Student: One arginine on the target, a TF-B3 domain-containing protein from Populus tomentosa, is ringed by acidic side chains from a 63-residue minibinder.

The target is MMGEKKSRRKKRRSTRLPSHQSLASPEQPERAARLRLQLPAMEIFTKQLNSIDIERGLVLPPDSKLESLPPFHGARTIVLSTMVDVQSAAGITTLPGVEPVPIHCSTRSGNLAFTRGWLGIARYAGLGSGDIVTFYQEVNGGAQYKMIVRSVG

The starting binder is LFTSELAERLYRELSPEDRREAEREARELAAKDGEDEDEAYREFLTLQTQFIWRRRRARAAAQ

Modelled complex:
Amino acid sequence: MMGEKKSRRKKRRSTRLPSHQSLASPEQPERAARLRLQLPAMEIFTKQLNSIDIERGLVLPPDSKLESLPPFHGARTIVLSTMVDVQSAAGITTLPGVEPVPIHCSTRSGNLAFTRGWLGIARYAGLGSGDIVTFYQEVNGGAQYKMIVRSVG
Amino acid sequence: LFTSELAERLYRELSPEDRREAEREARELAAKDGEDEDEAYREFLTLQTQFIWRRRRARAAAQ
């Protein structure tokens, strides 16, 4: 994705079968670098919580972008360094994160779930069924992930 | 006892009652951990300490 100029150089010689393709080229590194410079939050999932998520562990939705998680490399659990904000229903941060939380992610009965770390967040934020969690890949400071928990009530 | 120097300092600022609450909450959460209860306790105590301290600050500011 580059040169929006067409023309000039242009372009129209259809020599540019742009871009969509996984060519063996440096395009992938450049794309990754540009995304990092723009610092977009890469949403991994959003979920409306149920009582099981709060009491036993947050089960990741099936449409979660699992490619954004580190590989397990044969381990049963990976640890996700996560900055956590608690927000009100209006979207105002009421308990901002000050330090990364180590959130454990493991397989339970064939599903991925957040367990240790998450259960403490759920407890201290007073989360209830119906509250919303959004989890992002966001590289900043000492954390590689961001979580926003939002009370809807 | 803690995984964060900040939380350790905040813990020392808590009242004895609030320290007991942080420990009780952390023990309850760690007991549910299926991997390493002692490690989980340290992580939960770190989190619960920060939560209780911030709640105290928020309540004091509202008065």

What surrounds that arginine?

Tutor: It is the target's Arg116, which forms salt bridges with the binder's Asp33, Glu39 and Glu43. Nearby, a target helix presents Leu119, Gly120, Arg123 and Tyr124, and a loop presents Pro96 and Glu99. The structures are models, and every effect on binding is an estimate that no experiment has checked. Each mutant of the binder is compared with the template, the best design so far.

Student: What happens with Glu28 to Ala plus Phe51 to Leu?

Tutor: Predicted binding is weaker. Glu28, in the binder's second helix, pairs with the target's Arg123, while Phe51, in its third, rests against the target's Tyr124. The mutations remove a charge and an aromatic ring, but the mutant cannot be placed reliably, and either could be responsible.

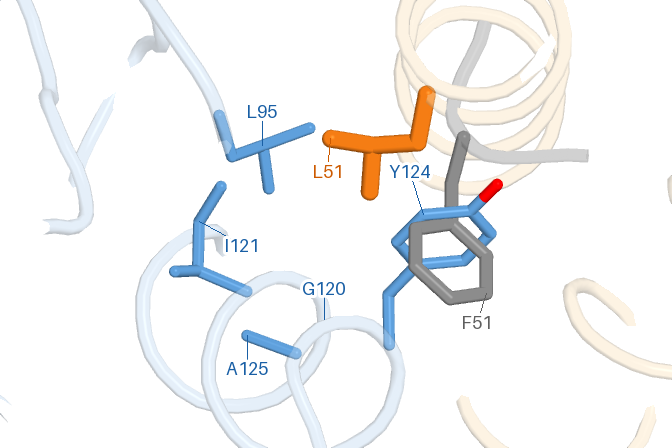
Phe51 to Leu near the target's Ile121 and Tyr124, with the old side chain gray, the new one orange and target residues blue. The close-ups each come from a single predicted structure, whose polar contacts are dashed; the description keeps to bonds found in a majority of the models.

Student: And Glu39 to Lys, in the third helix?

Tutor: Computed binding goes down. Glu39 forms a salt bridge with the target's Arg116. Lysine would bring like charges together, a plausible cause, although the mutant's position is uncertain.

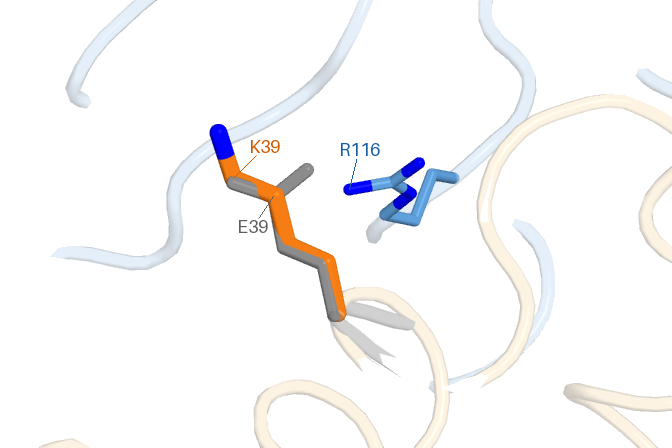
Glu39 to Lys beside the target's Arg116, with the mutant laid onto the template's pose.

Student: What about Leu29 to Asn?

Tutor: Predicted affinity is lower. From the second helix, Leu29 leans on the target's Leu119 and Arg123. A polar amide probably covers that greasy patch poorly, though no dependable pose emerges to show it.

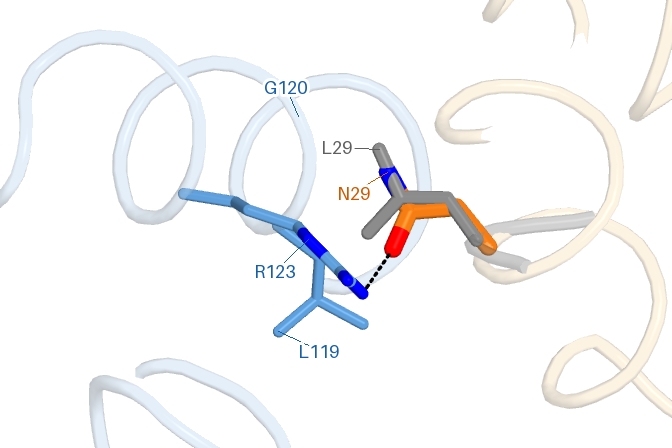
Leu29 to Asn near the target's Leu119, Gly120 and Arg123.

Student: Suppose we combine Gln50 to Asn with Phe51 to Ile?

Tutor: That pair has weaker predicted binding. The binder's Gln50 hydrogen-bonds to the target's Glu99, and asparagine may fall short, while isoleucine gives up the ring against the target's Tyr124. The placement is uncertain, and the two effects cannot be separated.

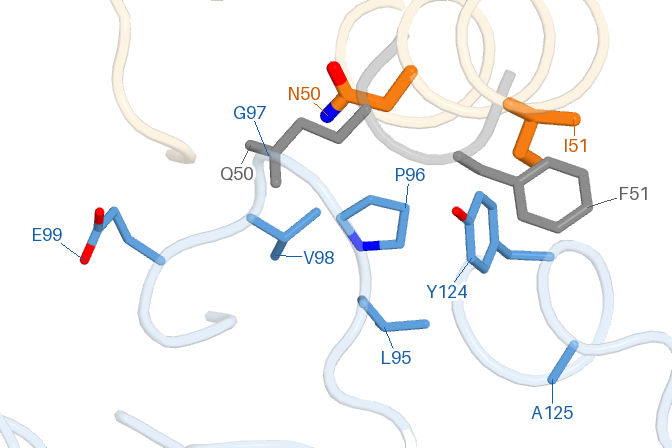
Gln50 to Asn and Phe51 to Ile near the target's Glu99 and Tyr124.

Student: How does Phe44 to Tyr fare?

Tutor: Predicted binding is far stronger, and this mutant becomes the template. In the third helix, Phe44 lay against the target's Arg116, Leu119 and Gly120. Tyrosine covers Arg116, Gly117 and Gly120 and hydrogen-bonds to the Gly117 backbone. Glycines leave room for a ring to approach, and the added hydroxyl probably anchors it. The binder's Leu29 also gains contact with the target's Gly120.

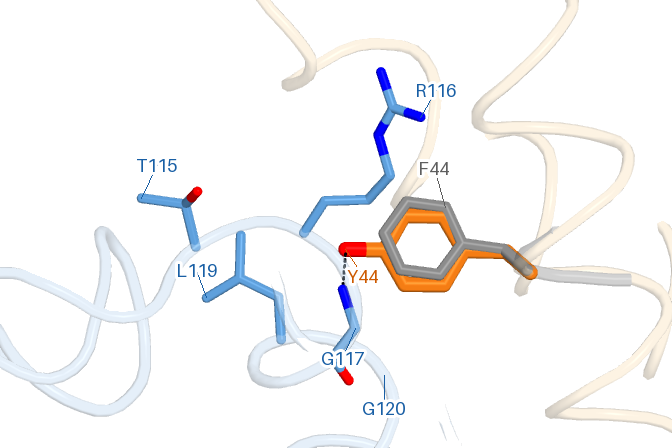
Phe44 to Tyr by the target's Arg116, Gly117 and Gly120, with the old binder laid onto the new pose.

Student: With Tyr44 in place, what does Arg54 to Asp do?

Tutor: It lowers predicted affinity. Late in the third helix, Arg54 touches the target's Val98 and hydrogen-bonds to the Pro96 backbone. Aspartate touches Pro96 and bonds to the Gly97 backbone instead. A short acid may suit this loop less well, but the contacts don't settle why.

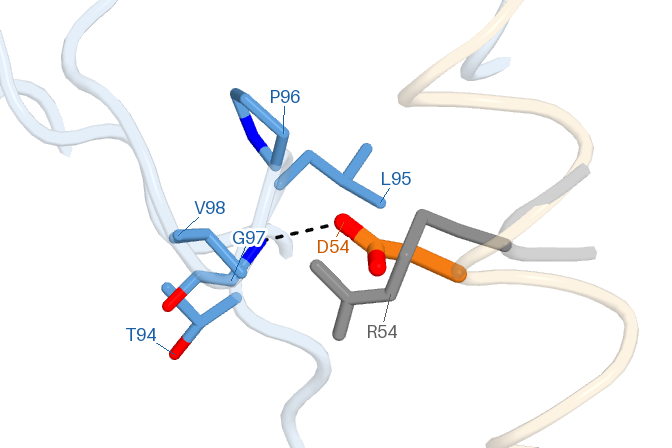
Arg54 to Asp near the target's Pro96, Gly97 and Val98.

Student: What about Glu25 to Thr together with Glu43 to Leu?

Tutor: Computed binding goes down sharply. In the second helix, Glu25 pairs with the target's Arg123, which threonine hardly reaches. In the third, leucine touches the target's Pro102 and Arg116 but cannot replace Glu43's salt bridge. The binder's Glu39 loses its hold on Arg116 too. Both mutations may contribute.

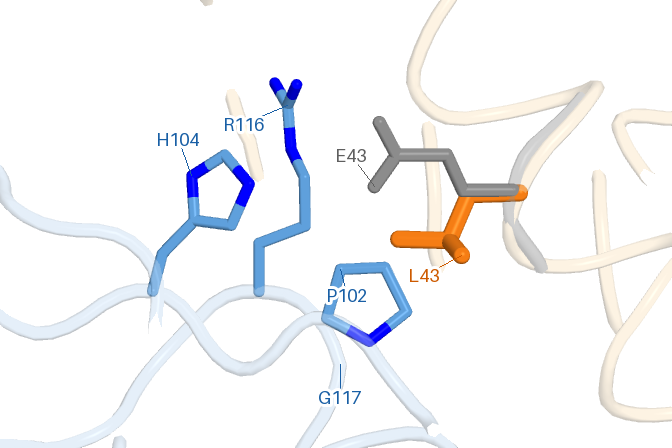
Glu43 to Leu near the target's Pro102, His104 and Arg116.

Student: And Glu25 to Met with Asp36 to Gln?

Tutor: Predicted binding is much weaker. Methionine only grazes the target's Arg123, and the salt bridge is gone. Position 36, in a binder loop, stays at the fringe of the target's Arg116 with either residue. That makes position 25 the likelier cause, though this mutant doesn't isolate it.

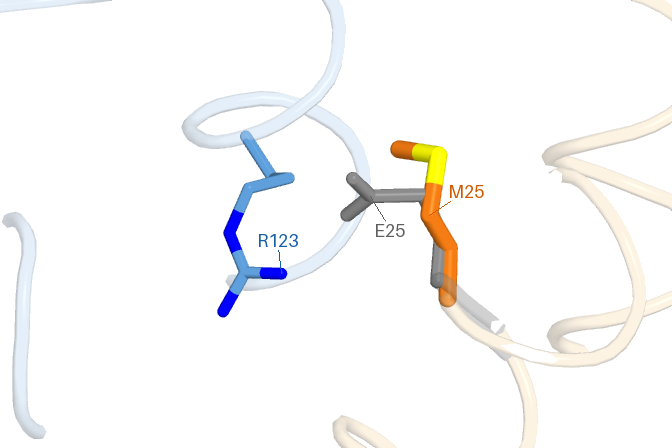
Glu25 to Met beside the target's Arg123.

Student: What does Phe51 to Met do alone?

Tutor: Predicted affinity is lower. In this template, Phe51 contacts the target's Ile121 and Tyr124. Methionine keeps the Tyr124 contact, and the binder's backbone still hydrogen-bonds to that residue, but Ile121 is lost. The slimmer side chain probably fills the space less fully.

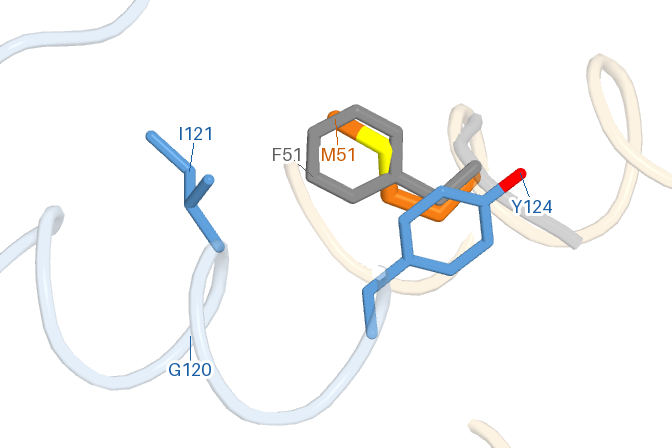
Phe51 to Met near the target's Ile121 and Tyr124.

Student: How about Ala40 to Arg?

Tutor: Computed binding goes down a long way. Ala40, in the third helix, sits directly against the target's Arg116. The mutant has no trustworthy pose, but a bulky cation would be expected to crowd and repel that arginine.

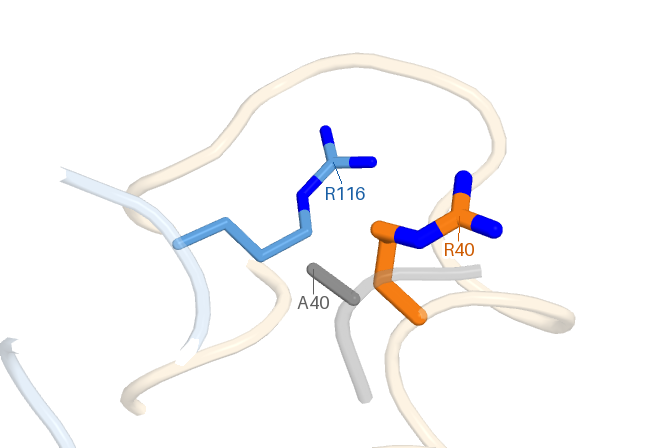
Ala40 to Arg beside the target's Arg116.

Student: What if Gln48 to Trp accompanies Phe51 to Met?

Tutor: Predicted affinity is higher, and both mutations enter the template. Gln48, in the third helix, only skimmed the target's helix, whereas tryptophan lies against its Arg123 and Tyr124. A broad ring suits both a flat cation and an aromatic neighbor. Met51 again touches the target's Tyr124. Since it was unfavorable alone, Trp48 probably supplies the gain.

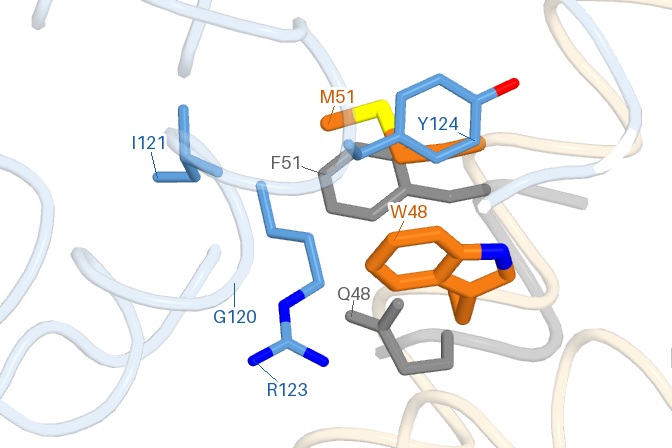
Gln48 to Trp and Phe51 to Met near the target's Arg123 and Tyr124.

Student: What comes of Glu25 to Tyr plus Arg54 to Lys?

Tutor: Predicted binding is about the same, so the template stays. Tyrosine trades the salt bridge for close contact with the target's Arg123. Lysine touches the target's Leu95 and Pro96, where Arg54 touched Val98 and bonded to the Val84 backbone. Both swaps may be tolerated, or their effects may cancel.

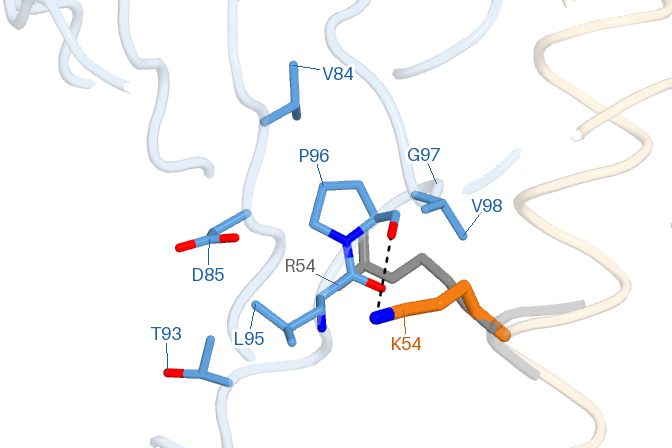
Arg54 to Lys near the target's Val84, Leu95, Pro96 and Val98.

Student: And Glu25 to Ser?

Tutor: Computed binding goes down. The salt bridge to the target's Arg123 disappears, and serine finds no lasting partner. Taken with threonine, methionine and tyrosine, this suggests that engaging Arg123 matters, whether through a charge or perhaps a ring.

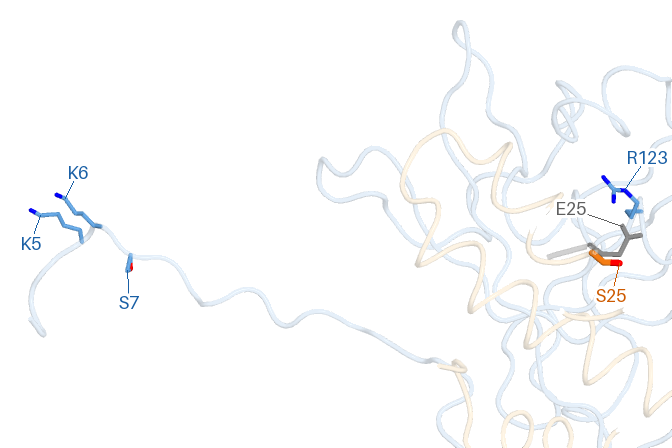
Glu25 to Ser with the target's Arg123 and Lys5 to Ser7.

Student: What does Gln50 to Leu give?

Tutor: It gives stronger predicted binding, and Leu50 joins the template. Glutamine hydrogen-bonded to the side chain and backbone of the target's Glu99. Leucine gives that up, but still touches Glu99 and adds Pro96. The binder's Leu47 and Met51 also gain contact with that proline, so a shared nonpolar patch seems to outweigh the lost bonds.

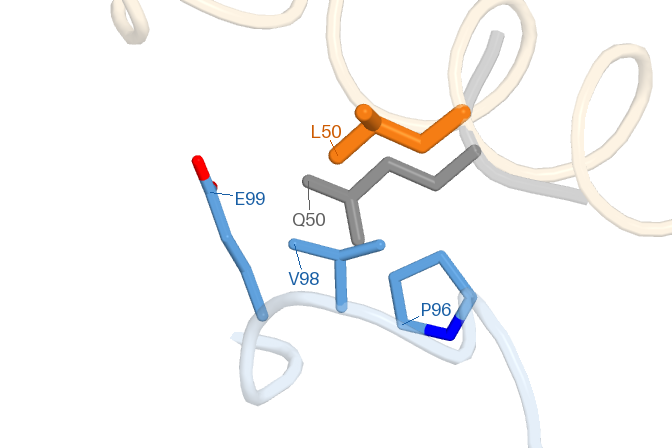
Gln50 to Leu near the target's Pro96, Val98 and Glu99.

Student: What about Asp36 to Gln by itself?

Tutor: Predicted affinity is essentially unchanged, and the template keeps Asp36. Either residue merely brushes the target's Arg116. This supports attributing the earlier paired loss to Met25, although the template has since changed.

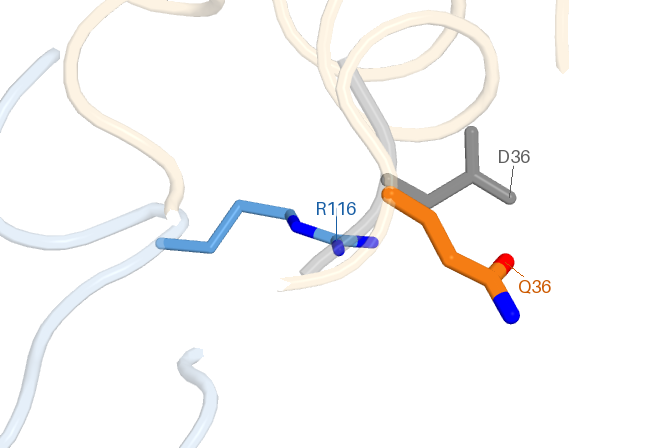
Asp36 to Gln near the target's Arg116.

Student: And Glu43 to Thr?

Tutor: Predicted binding is far weaker. The binder's Glu43 forms a salt bridge with the target's Arg116 and, in this template, a hydrogen bond with its His104. Threonine still touches Arg116 but makes neither bond, so glutamate's reach and charge both appear important.

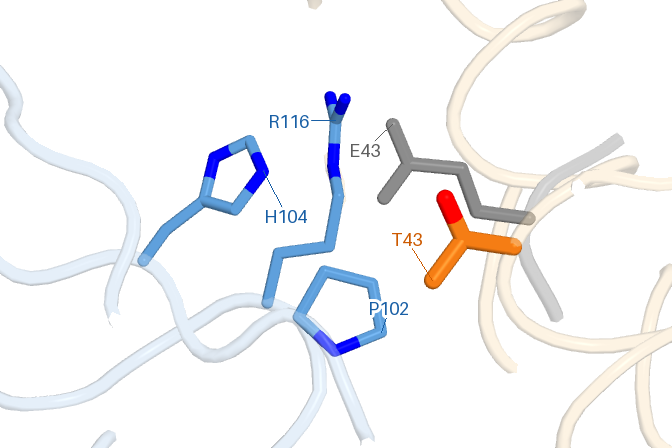
Glu43 to Thr near the target's His104 and Arg116.

Student: How does Tyr44 to Arg fare with Met51 to Ile?

Tutor: Predicted affinity is much lower. Arginine replaces the ring anchored at the target's Gly117 and would put a positive charge near its Arg116. Isoleucine may fit differently where Met51 meets the target's Leu95, Pro96 and Tyr124. With the pose unresolved, neither mutation can be singled out.

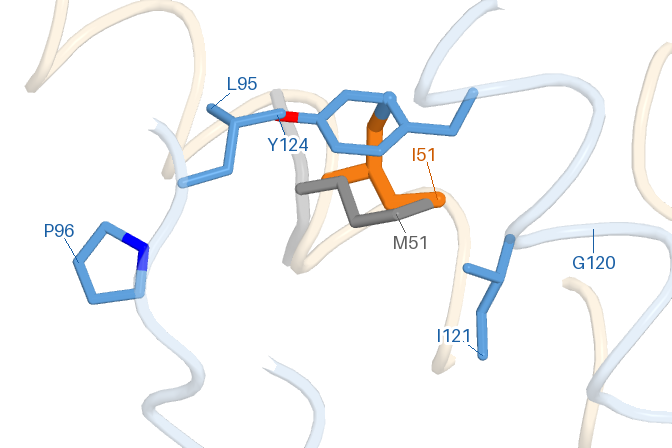
Met51 to Ile near the target's Leu95, Pro96 and Tyr124.

Student: What about Leu50 to Ile?

Tutor: Computed binding goes down. Isoleucine keeps contact with the target's Glu99 but exchanges Pro96 for Val98. These side chains are isomers, so shape probably matters, with leucine's more distant branch reaching the proline better.

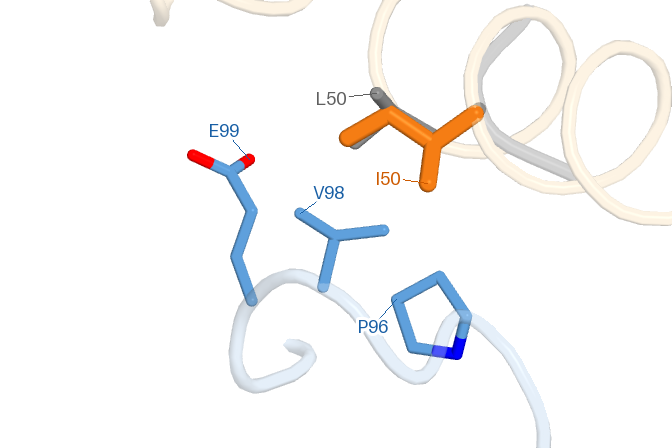
Leu50 to Ile near the target's Pro96, Val98 and Glu99.

Student: Which design is best overall?

Tutor: The one carrying Phe44 to Tyr, Gln48 to Trp, Gln50 to Leu and Phe51 to Met. Its predicted binding is far stronger than the starting binder's, and its interface is modeled with confidence.

Its sequence is LFTSELAERLYRELSPEDRREAEREARELAAKDGEDEDEAYREYLTLWTLMIWRRRRARAAAQ

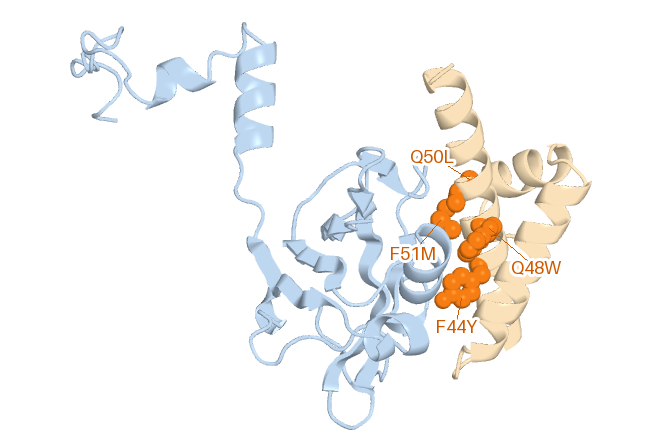
The final complex, with the target pale blue, the binder pale orange and side chains that differ from the start as orange spheres.

Student: So what does this target want from a binder?

Tutor: Around the target's Arg116, the predictions favor glutamates at binder positions 39 and 43, with a small alanine at 40. They favor tyrosine at 44, lying over the target's glycines and bonding to the Gly117 backbone. Along the target's Leu119, Arg123 and Tyr124, they favor leucine at 29, tryptophan at 48 and a side chain at 25 that engages Arg123, most clearly glutamate. Glu28 shares that arginine, though its contribution is never isolated.

At the target's Pro96, they favor leucine at binder position 50, beside Leu47 and Met51, although methionine shows no advantage alone. Position 54 does better with arginine than aspartate, while 36 accepts aspartate or glutamine. The predictions argue against positive charges beside the target's Arg116, short neutral residues at binder positions 25 and 43, asparagine at 29 and isoleucine at 50.